# Changes to a minibinder against Soj

The target was the sporulation initiation inhibitor protein Soj.

Target sequence: MGRIIAVANQKGGVGKTTTTVNLSSCLAEKGKKVLTVDIDPQGNTTRGLGIDKKKLREQKKTMYELLLGEITVKECLLTNVIENLSVIPADVDLAGAEIELIGTESSSFTLKTELEKIRNSYDFIIIDCPPSLSILTVNALTAADTILVPIQCEFFALEGLSQLMHTINLIQKRLNPHLEIEGVVFTMYDARTNLSIQVVDEVKKMLKKTNIYKSIIPRNVRLGEAPSHGLPINLYDSSSKGAESYRLLADEVIEREEKKNDSKKKGFGKRFIRSY

Starting binder sequence: ELTPKEKSNEVAIELYIFRINQAAKNGDDEEFVRAFVLFLLQVIKSDSEEAFKSLLKVAKKHKDKKKLYLKAFKSVSGFSDYEKVKKILKELFK

The two are predicted to dock like this:
């Protein structure tokens, strides 16, 4: 069963879209079947994967129509945009969905319901959440198994994390009791600043050691250039430090998934024997 | 127990209240009005006494921003049943 990871932070510009695009591509490069889900009205993940906006606008088969119940997930799915990587795209009309979904039946569960139809076809499903706290974010977090939080070390980083934790707790209590933090990944990190050191230390106090990735994404010019070419970093500049860093993050994500599967096998064996 | 619709409504209301409070704390008038619009729409659509009580509580908490949330009421009047908006305003300023 495919693992659903939502990439979220309330602060824009912290490497959320960069992480979604490049983690997805590096997982796919490692032979995993990956679905990338863009639920951000800015559509930056969609653009970063080279998907033609003109064709999307002509077809009108995107996240917007999916959330309104006008199409199914299979109708908006773009298969194998990159080898082993499929996409559910987003466009700017998604910004209107927040108002249009108010009061509709089960509006918080639409994405979960649609993804359950296809999750067994993928090893990983990676959702790019919008930076705001909205019904779009609620849909993503309700569907997700875990949340991956990119953090740029800056003055407001801890407040942003605290705000996100409030939202996670609300979703856990009301909509998705199994939601867990996958981990924090520090982005655009510069060890030379006292602020970066302070932010890392405070995050370590707020979270368990297992909730912090060892992989760190450095500031890298090639990461900033890749989206204008519609390519993930590992395809744009395979030898860059950015590509190396996201491959390491992908390894860590795979390793954590393998550990969870091993724990389930041990627990399943005991339960199965008792049931019989 | 709560239906999926009722759970969704409660989450949305709590989320919009959180956004309103954060916008007020940060002095972000544009976000305050935007979040209040979504809050009002959610309260009207939920049509529940508890949602209405939450509206009264939030408006009371932000009395100093009355000019801002009256903008949100004006905006919502273009999207919703005018009679429901009128009833809410009457109760709020009773």
């Amino acid at each position: 069963m495919g693992r659903i990871i939502a990439v979220a932070n309330q602060k824009g510009g912290v490497g959320k879209t960069t992480t979604t695009v490049n983690l997805s591509s590096c997982l796919a490069e490692k032979g995993k079947k990956v679905l990338t889900v863009d639920i951000d009205p800015q559509g930056n993940t969609t653009r970063g994967l080279g998907i033609d906006k003109k064709k999307l606008r002509e077809q009108k088969k995107t996240m917007y129509e999916l959330l309104l119940g006008e199409i199914t997930v299979k109708e908006c799915l773009l298969t194998n945009v990159i080898e082993n990587l499929s996409v559910i795209p987003a466009d700017v009309d998604l910004a209107g969905a927040e108002i249009e979904l108010i009061g509709t039946e089960s509006s918080s569960f639409t994405l979960k319901t649609e993804l359950e139809k296809i999750r067994n076809s993928y090893d990983f499903i990676i959702i790019d959440c919008p930076p705001s706290l909205s019904i779009l974010t609620v849909n993503a977090l309700t569907a997700a198994d875990t949340i991956l939080v990119p953090i740029q070390c800056e003055f407001f980083a801890l407040e942003g994390l605290s705000q996100l934790m409030h939202t996670i707790n609300l979703i856990q209590k009301r909509l998705n009791p199994h939601l867990e933090i996958e981990g924090v990944v520090f982005t655009m990190y510069d060890a030379r600043t006292n602020l970066s050191i302070q932010v890392v230390d405070e995050v370590k106090k707020m979270l368990k050691k297992t909730n912090i990735y060892k992989s760190i994404i450095p500031r890298n010019v090639r990461l900033g250039e890749a989206p204008s070419h519609g390519l993930p970093i590992n395809l744009y500049d395979s030898s860059s430090k950015g590509a190396e860093s996201y491959r390491l993050l992908a390894d860590e994500v795979i390793e954590r998934e393998e550990k969870k599967n091993d724990s389930k096998k041990k627990g399943f064996g005991k339960r199965f024997i008792r049931s019989y | 127990e709560l239906t999926p619709k009722e759970k969704s409504n409660e989450v949305a209301i709590e989320l919009y209240i959180f956004r309103i409070n954060q916008a007020a704390k940060n002095g972000d008038d544009e976000e305050f009005v935007r979040a209040f619009v979504l809050f009002l729409l959610q309260v009207i659509k939920s049509d529940s006494e508890e949602a209405f009580k939450s509206l009264l509580k939030v408006a009371k908490k932000h009395k100093d921003k009355k000019k801002l949330y009256l903008k949100a009421f004006k905006s919502v009047s273009g999207f919703s049943d005018y009679e429901k908006v009128k009833k809410i305003l009457k109760e709020l300023f009773k």

Every structure and every shift in binding described here was computed, and none was measured.

1. The first mutant, S8Y, replaced a serine in the binder's first helix that hydrogen-bonded to target S108. It was predicted to bind less tightly than the starting design, which remained the running best. The tyrosine lay against target S108, I135 and V138, but the hydrogen bond was gone. The added nonpolar contact probably did not make up for losing a small, well-placed polar group.

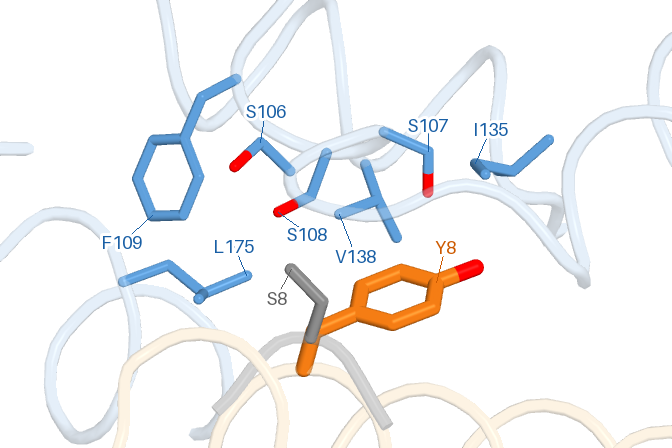
S8Y near target S108, I135 and V138, with the old side chain in gray, the new one in orange and target residues in blue. In every panel, a dashed line is a polar contact in that particular model; the text counts only contacts that most of the models share.

2. K7Q removed the charge from a first-helix lysine that only grazed target R174 and L175. The change seemed to leave predicted affinity about intact and was not kept. The glutamine formed a hydrogen bond to the backbone of target R174. Such a bond may be worth little when both partners could bond to water instead.

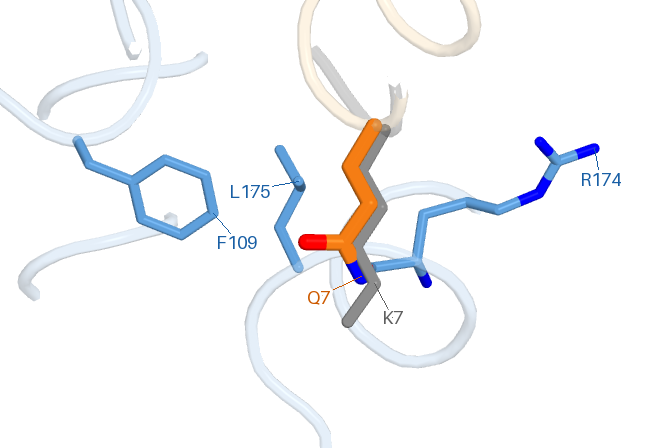
K7Q beside target F109, R174 and L175.

3. V11E/E14R changed two residues on the first helix. Binder V11 had nestled among target V138, L170, R174 and L175, while binder E14 had touched L170 and formed a salt bridge with R174. The pair left the binder's modelled hold far looser and was dropped. No reliable bound arrangement emerged, so new contacts could not be read. Burying an acid among nonpolar groups and facing one arginine with another were both plausible causes, but their effects could not be separated.

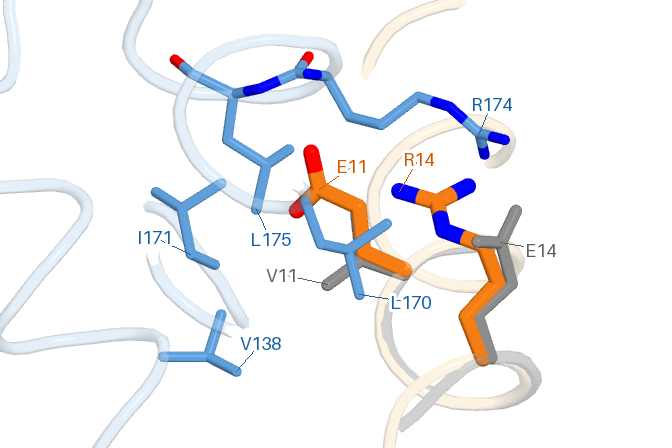
V11E/E14R laid onto the earlier design's pose, with target V138, L170, R174 and L175.

4. S8R/V11I lengthened the serine that bonded to target S108 and added a carbon to the valine beside target V138, L170, R174 and L175. This mutant was expected to bind far more weakly than the running best and was discarded. Its position on the target was uncertain. Both side chains had grown, which suggested crowding, although the new positive charge could also have mattered.

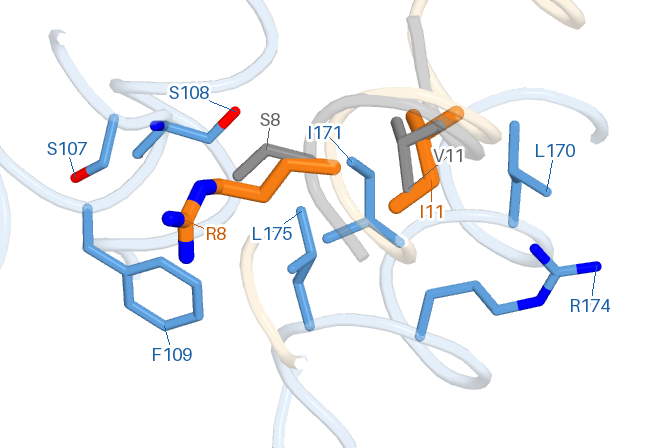
S8R/V11I among target S108, F109, L170, R174 and L175.

5. K7F/Q42W put an aromatic ring on each of the first two helices. Binder K7 had brushed target R174 and L175, and binder Q42 had rested on target I102. The prediction marked this as probably a much worse binder, and neither change was kept. F7 reached target L175 and W42 stayed on I102, while binder P4 lost its contact with target F109. These modest shifts did not explain so large a drop, and neither ring could be blamed alone.

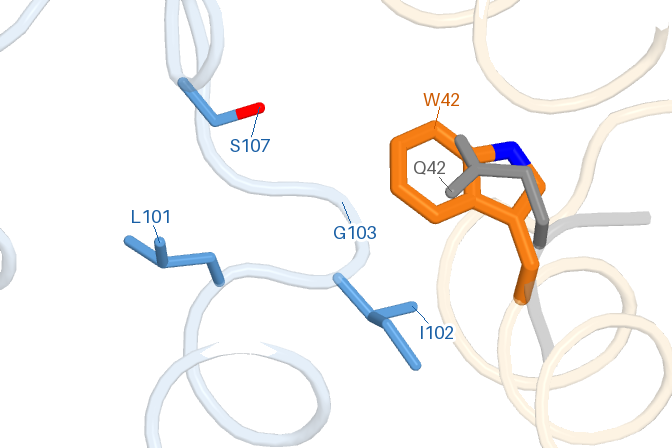
Q42W near target L101, I102 and G103.

6. K5L replaced a lysine early in the first helix that lay against target E105. Computed affinity was seemingly the same as that of the running best, so the lysine stayed. The leucine made only glancing contact with target E105 and S106, and binder L38 took over from Q42 in touching target I102. The original lysine contact probably contributed little.

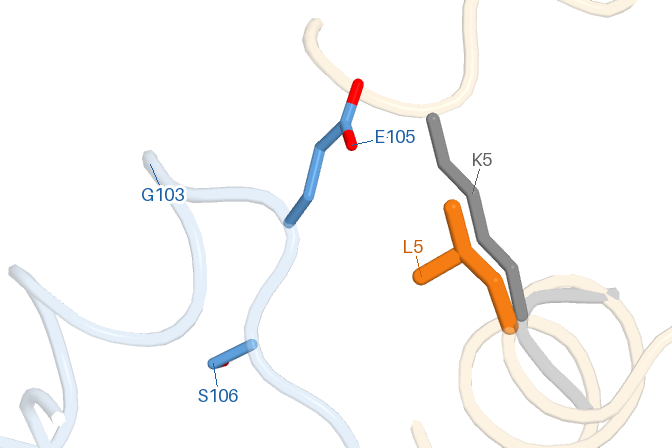
K5L beside target G103, E105 and S106.

7. L15Y changed a first-helix leucine that sat against target L133 and S134. The mutant was predicted to bind far less tightly than the running best and was set aside. It could not be placed on the target with any confidence. Because this was a single change, the loss belonged to position 15, where a long, rigid ring with a polar tip probably did not fit the space that suited leucine.

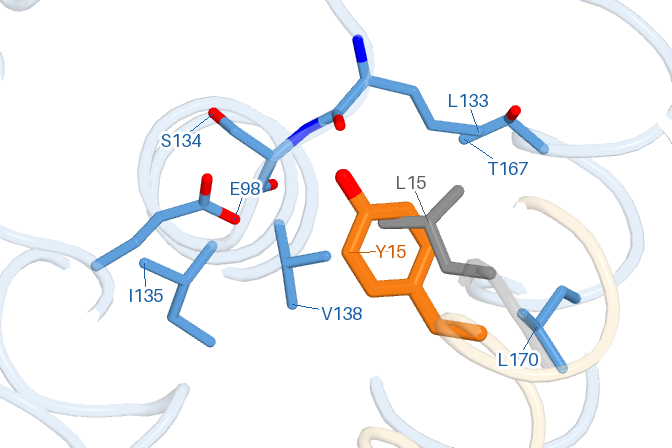
L15Y among target L133, S134, V138, T167 and L170.

8. Q42E turned the second-helix glutamine on target I102 into an acid of nearly the same shape. The change appeared to diminish predicted affinity and was not carried forward. The glutamate still touched I102, so the contacts offered no explanation. One possibility was that a negative charge was unwelcome against a nonpolar side chain in a stretch of the target that also carried E98 and E105.

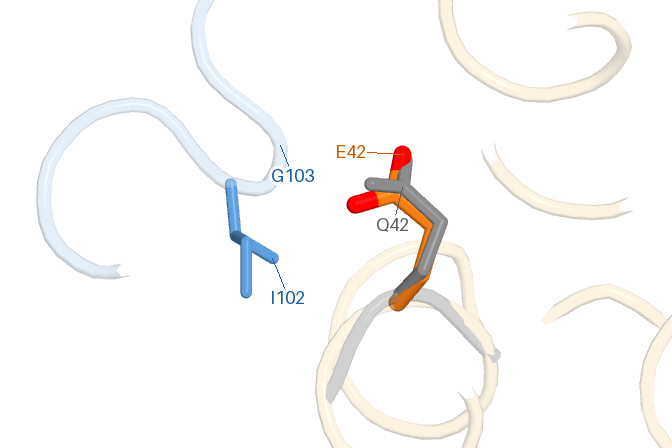
Q42E beside target I102 and G103.

9. A12L enlarged a first-helix alanine that had no consistent contact with the target. It left the modelled hold tighter, and this mutant became the running best. The leucine reached target I135, and binder L15 gained contact with target L170, although binder V11 and Q42 slipped off target V138 and I102, respectively. The longer side chain probably filled unused space and shielded more nonpolar surface from water.

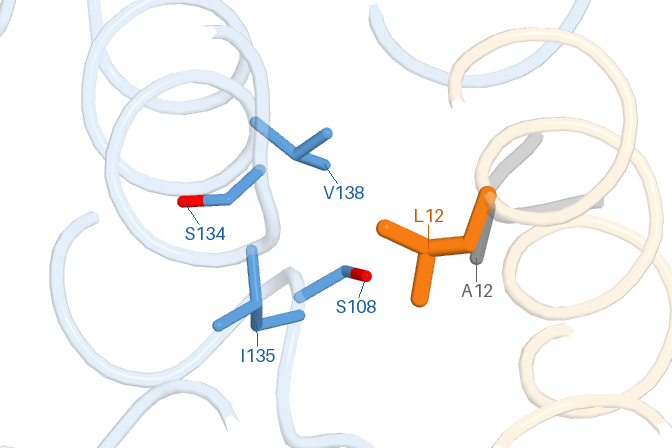
A12L near target S108, S134, I135 and V138.

10. F18M/R34Y was made on top of A12L. In the first helix, F18 had lain against target L133, Q163 and H166, and in the second, R34 had formed a salt bridge with target E98. The mutant was expected to bind more tightly and became the running best, with both changes retained. M18 kept the contacts with L133 and H166, Y34 hydrogen-bonded to E98, and binder R19 no longer packed against L133. Flexible methionine may have settled more easily than the ring, or tyrosine may have served E98 better, but neither change was tried alone.

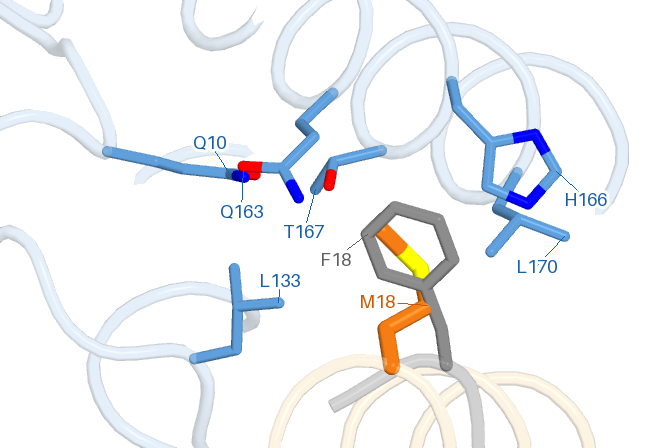
F18M among target L133, Q163, H166 and T167.

11. K5Q/S8Y changed a lysine that now only skimmed target G103, along with the serine bonded to target S108. By prediction it was probably a worse binder than the running best, and it was dropped. Q5 met target E105, and Y8 spread across target S108, F109, V138, T142 and L175. However, the serine's hydrogen bond vanished, and binder K7 and L15 lost their packing against target R174 and L133, respectively. Given the result for S8Y alone, the tyrosine was the likelier cause.

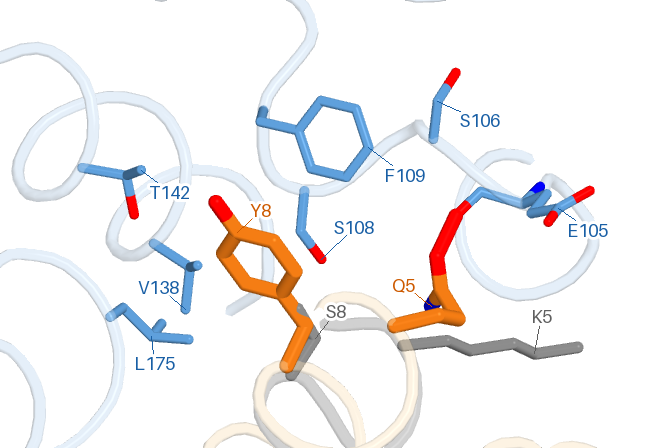
K5Q/S8Y with target E105, S108, F109, V138, T142 and L175.

12. K45I placed a branched nonpolar residue where a second-helix lysine had rested on target I102 and G103. Its computed affinity appeared to match that of the running best, and the change was not adopted. The isoleucine touched only G103. This suggested that neither the lysine's charge nor its contact with I102 was essential.

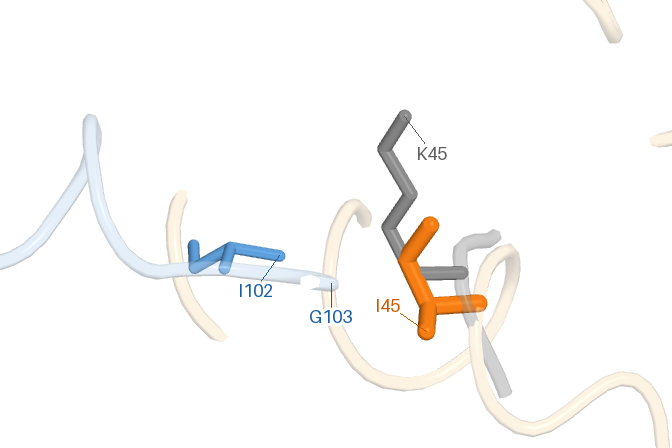
K45I beside target I102 and G103.

13. K25F replaced a lysine late in the first helix that formed a salt bridge with target E159. The mutant was predicted to bind about as tightly as the running best, which stayed unchanged. The phenylalanine found no lasting partner, while binder Y34 gained contact with target I99. The salt bridge may have added little, as is common for ion pairs exposed to water, or the new contact may have offset its loss.

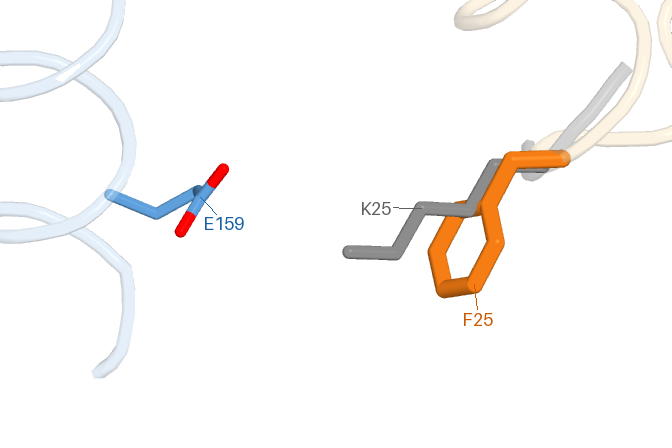
K25F with target E159.

14. P4Q/S8Y changed a first-helix proline that lightly touched target F109 and L175, together with the serine bonded to target S108. The pair seemed to lower predicted affinity and was not kept. Q4 hardly reached F109, while Y8 again covered target S108, F109, V138, T142 and L175 without the hydrogen bond. Binder K7 and Y16 lost contact with target R174 and S134, respectively, although binder K45 gained bonds to the backbone of target I102 and T104. All the mutants carrying Y8 had now fared worse, suggesting that the ring cost a useful bond and nudged neighboring residues out of place.

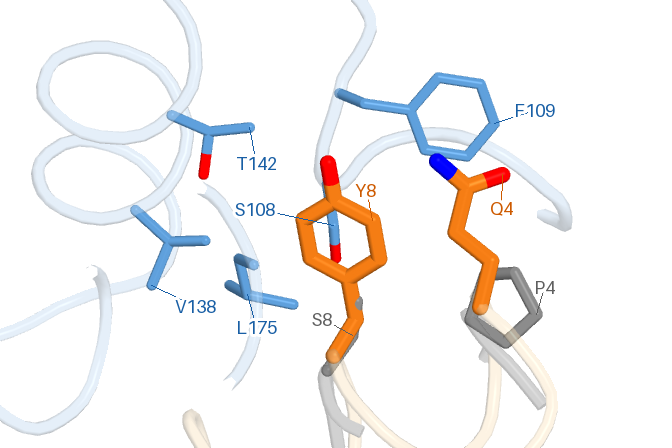
P4Q/S8Y near target S108, F109, V138, T142 and L175.

15. K7R kept the positive charge of a first-helix lysine that by now leaned on target R174. It left the modelled hold about as it was and was not adopted. The arginine preserved that contact and added a hydrogen bond to the backbone of R174, while binder P4 settled against target F109. As with K7Q, the extra backbone bond apparently brought little benefit.

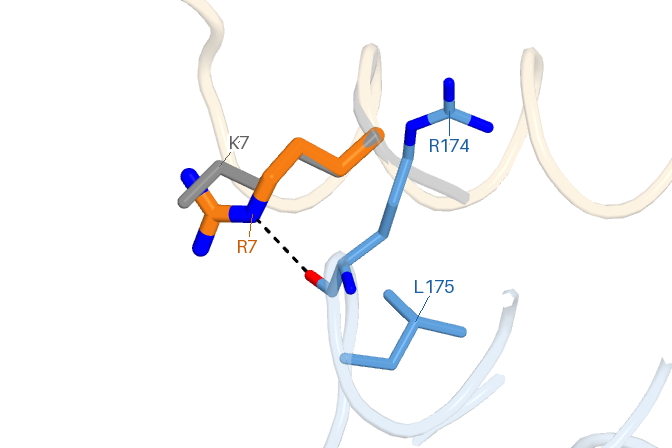
K7R beside target R174 and L175.

The best design overall was A12L/F18M/R34Y. It was predicted to bind far better than the starting design, and its interface was modelled with confidence.

Final binder sequence: ELTPKEKSNEVLIELYIMRINQAAKNGDDEEFVYAFVLFLLQVIKSDSEEAFKSLLKVAKKHKDKKKLYLKAFKSVSGFSDYEKVKKILKELFK

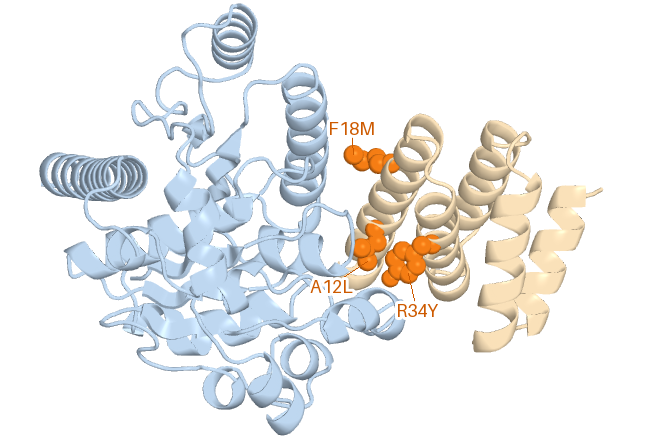
The final complex, with the target in pale blue, the binder in pale orange and the side chains of A12L/F18M/R34Y as orange spheres.

The predictions favored a binder whose first helix offered Soj a strip of medium-sized nonpolar side chains. Binder V11 met target L170, R174 and L175, L12 covered target I135 and V138, L15 lay on target L133, T167 and L170, and M18 touched target L133 and H166. Leucine at position 12 helped on its own, whereas methionine at 18 and tyrosine at 34 were tested only as a pair. Polar partners flanked the strip: a small serine at binder position 8 bonded to target S108, acidic binder E10 paired with target R174, and binder R19 and Y34 both engaged target E98. From the second helix, L38, L41 and a neutral Q42 covered the target around I99 and I102.

Single changes at binder positions 5, 7, 25 and 45 made little predicted difference. The predictions argued against tyrosine at 8 or 15 and glutamate at 42, and strongly against the pairs V11E/E14R, S8R/V11I and K7F/Q42W. Overall, they favored filling the open nonpolar space beside target I135 while avoiding extra bulk or charge at binder positions 8, 11 and 15.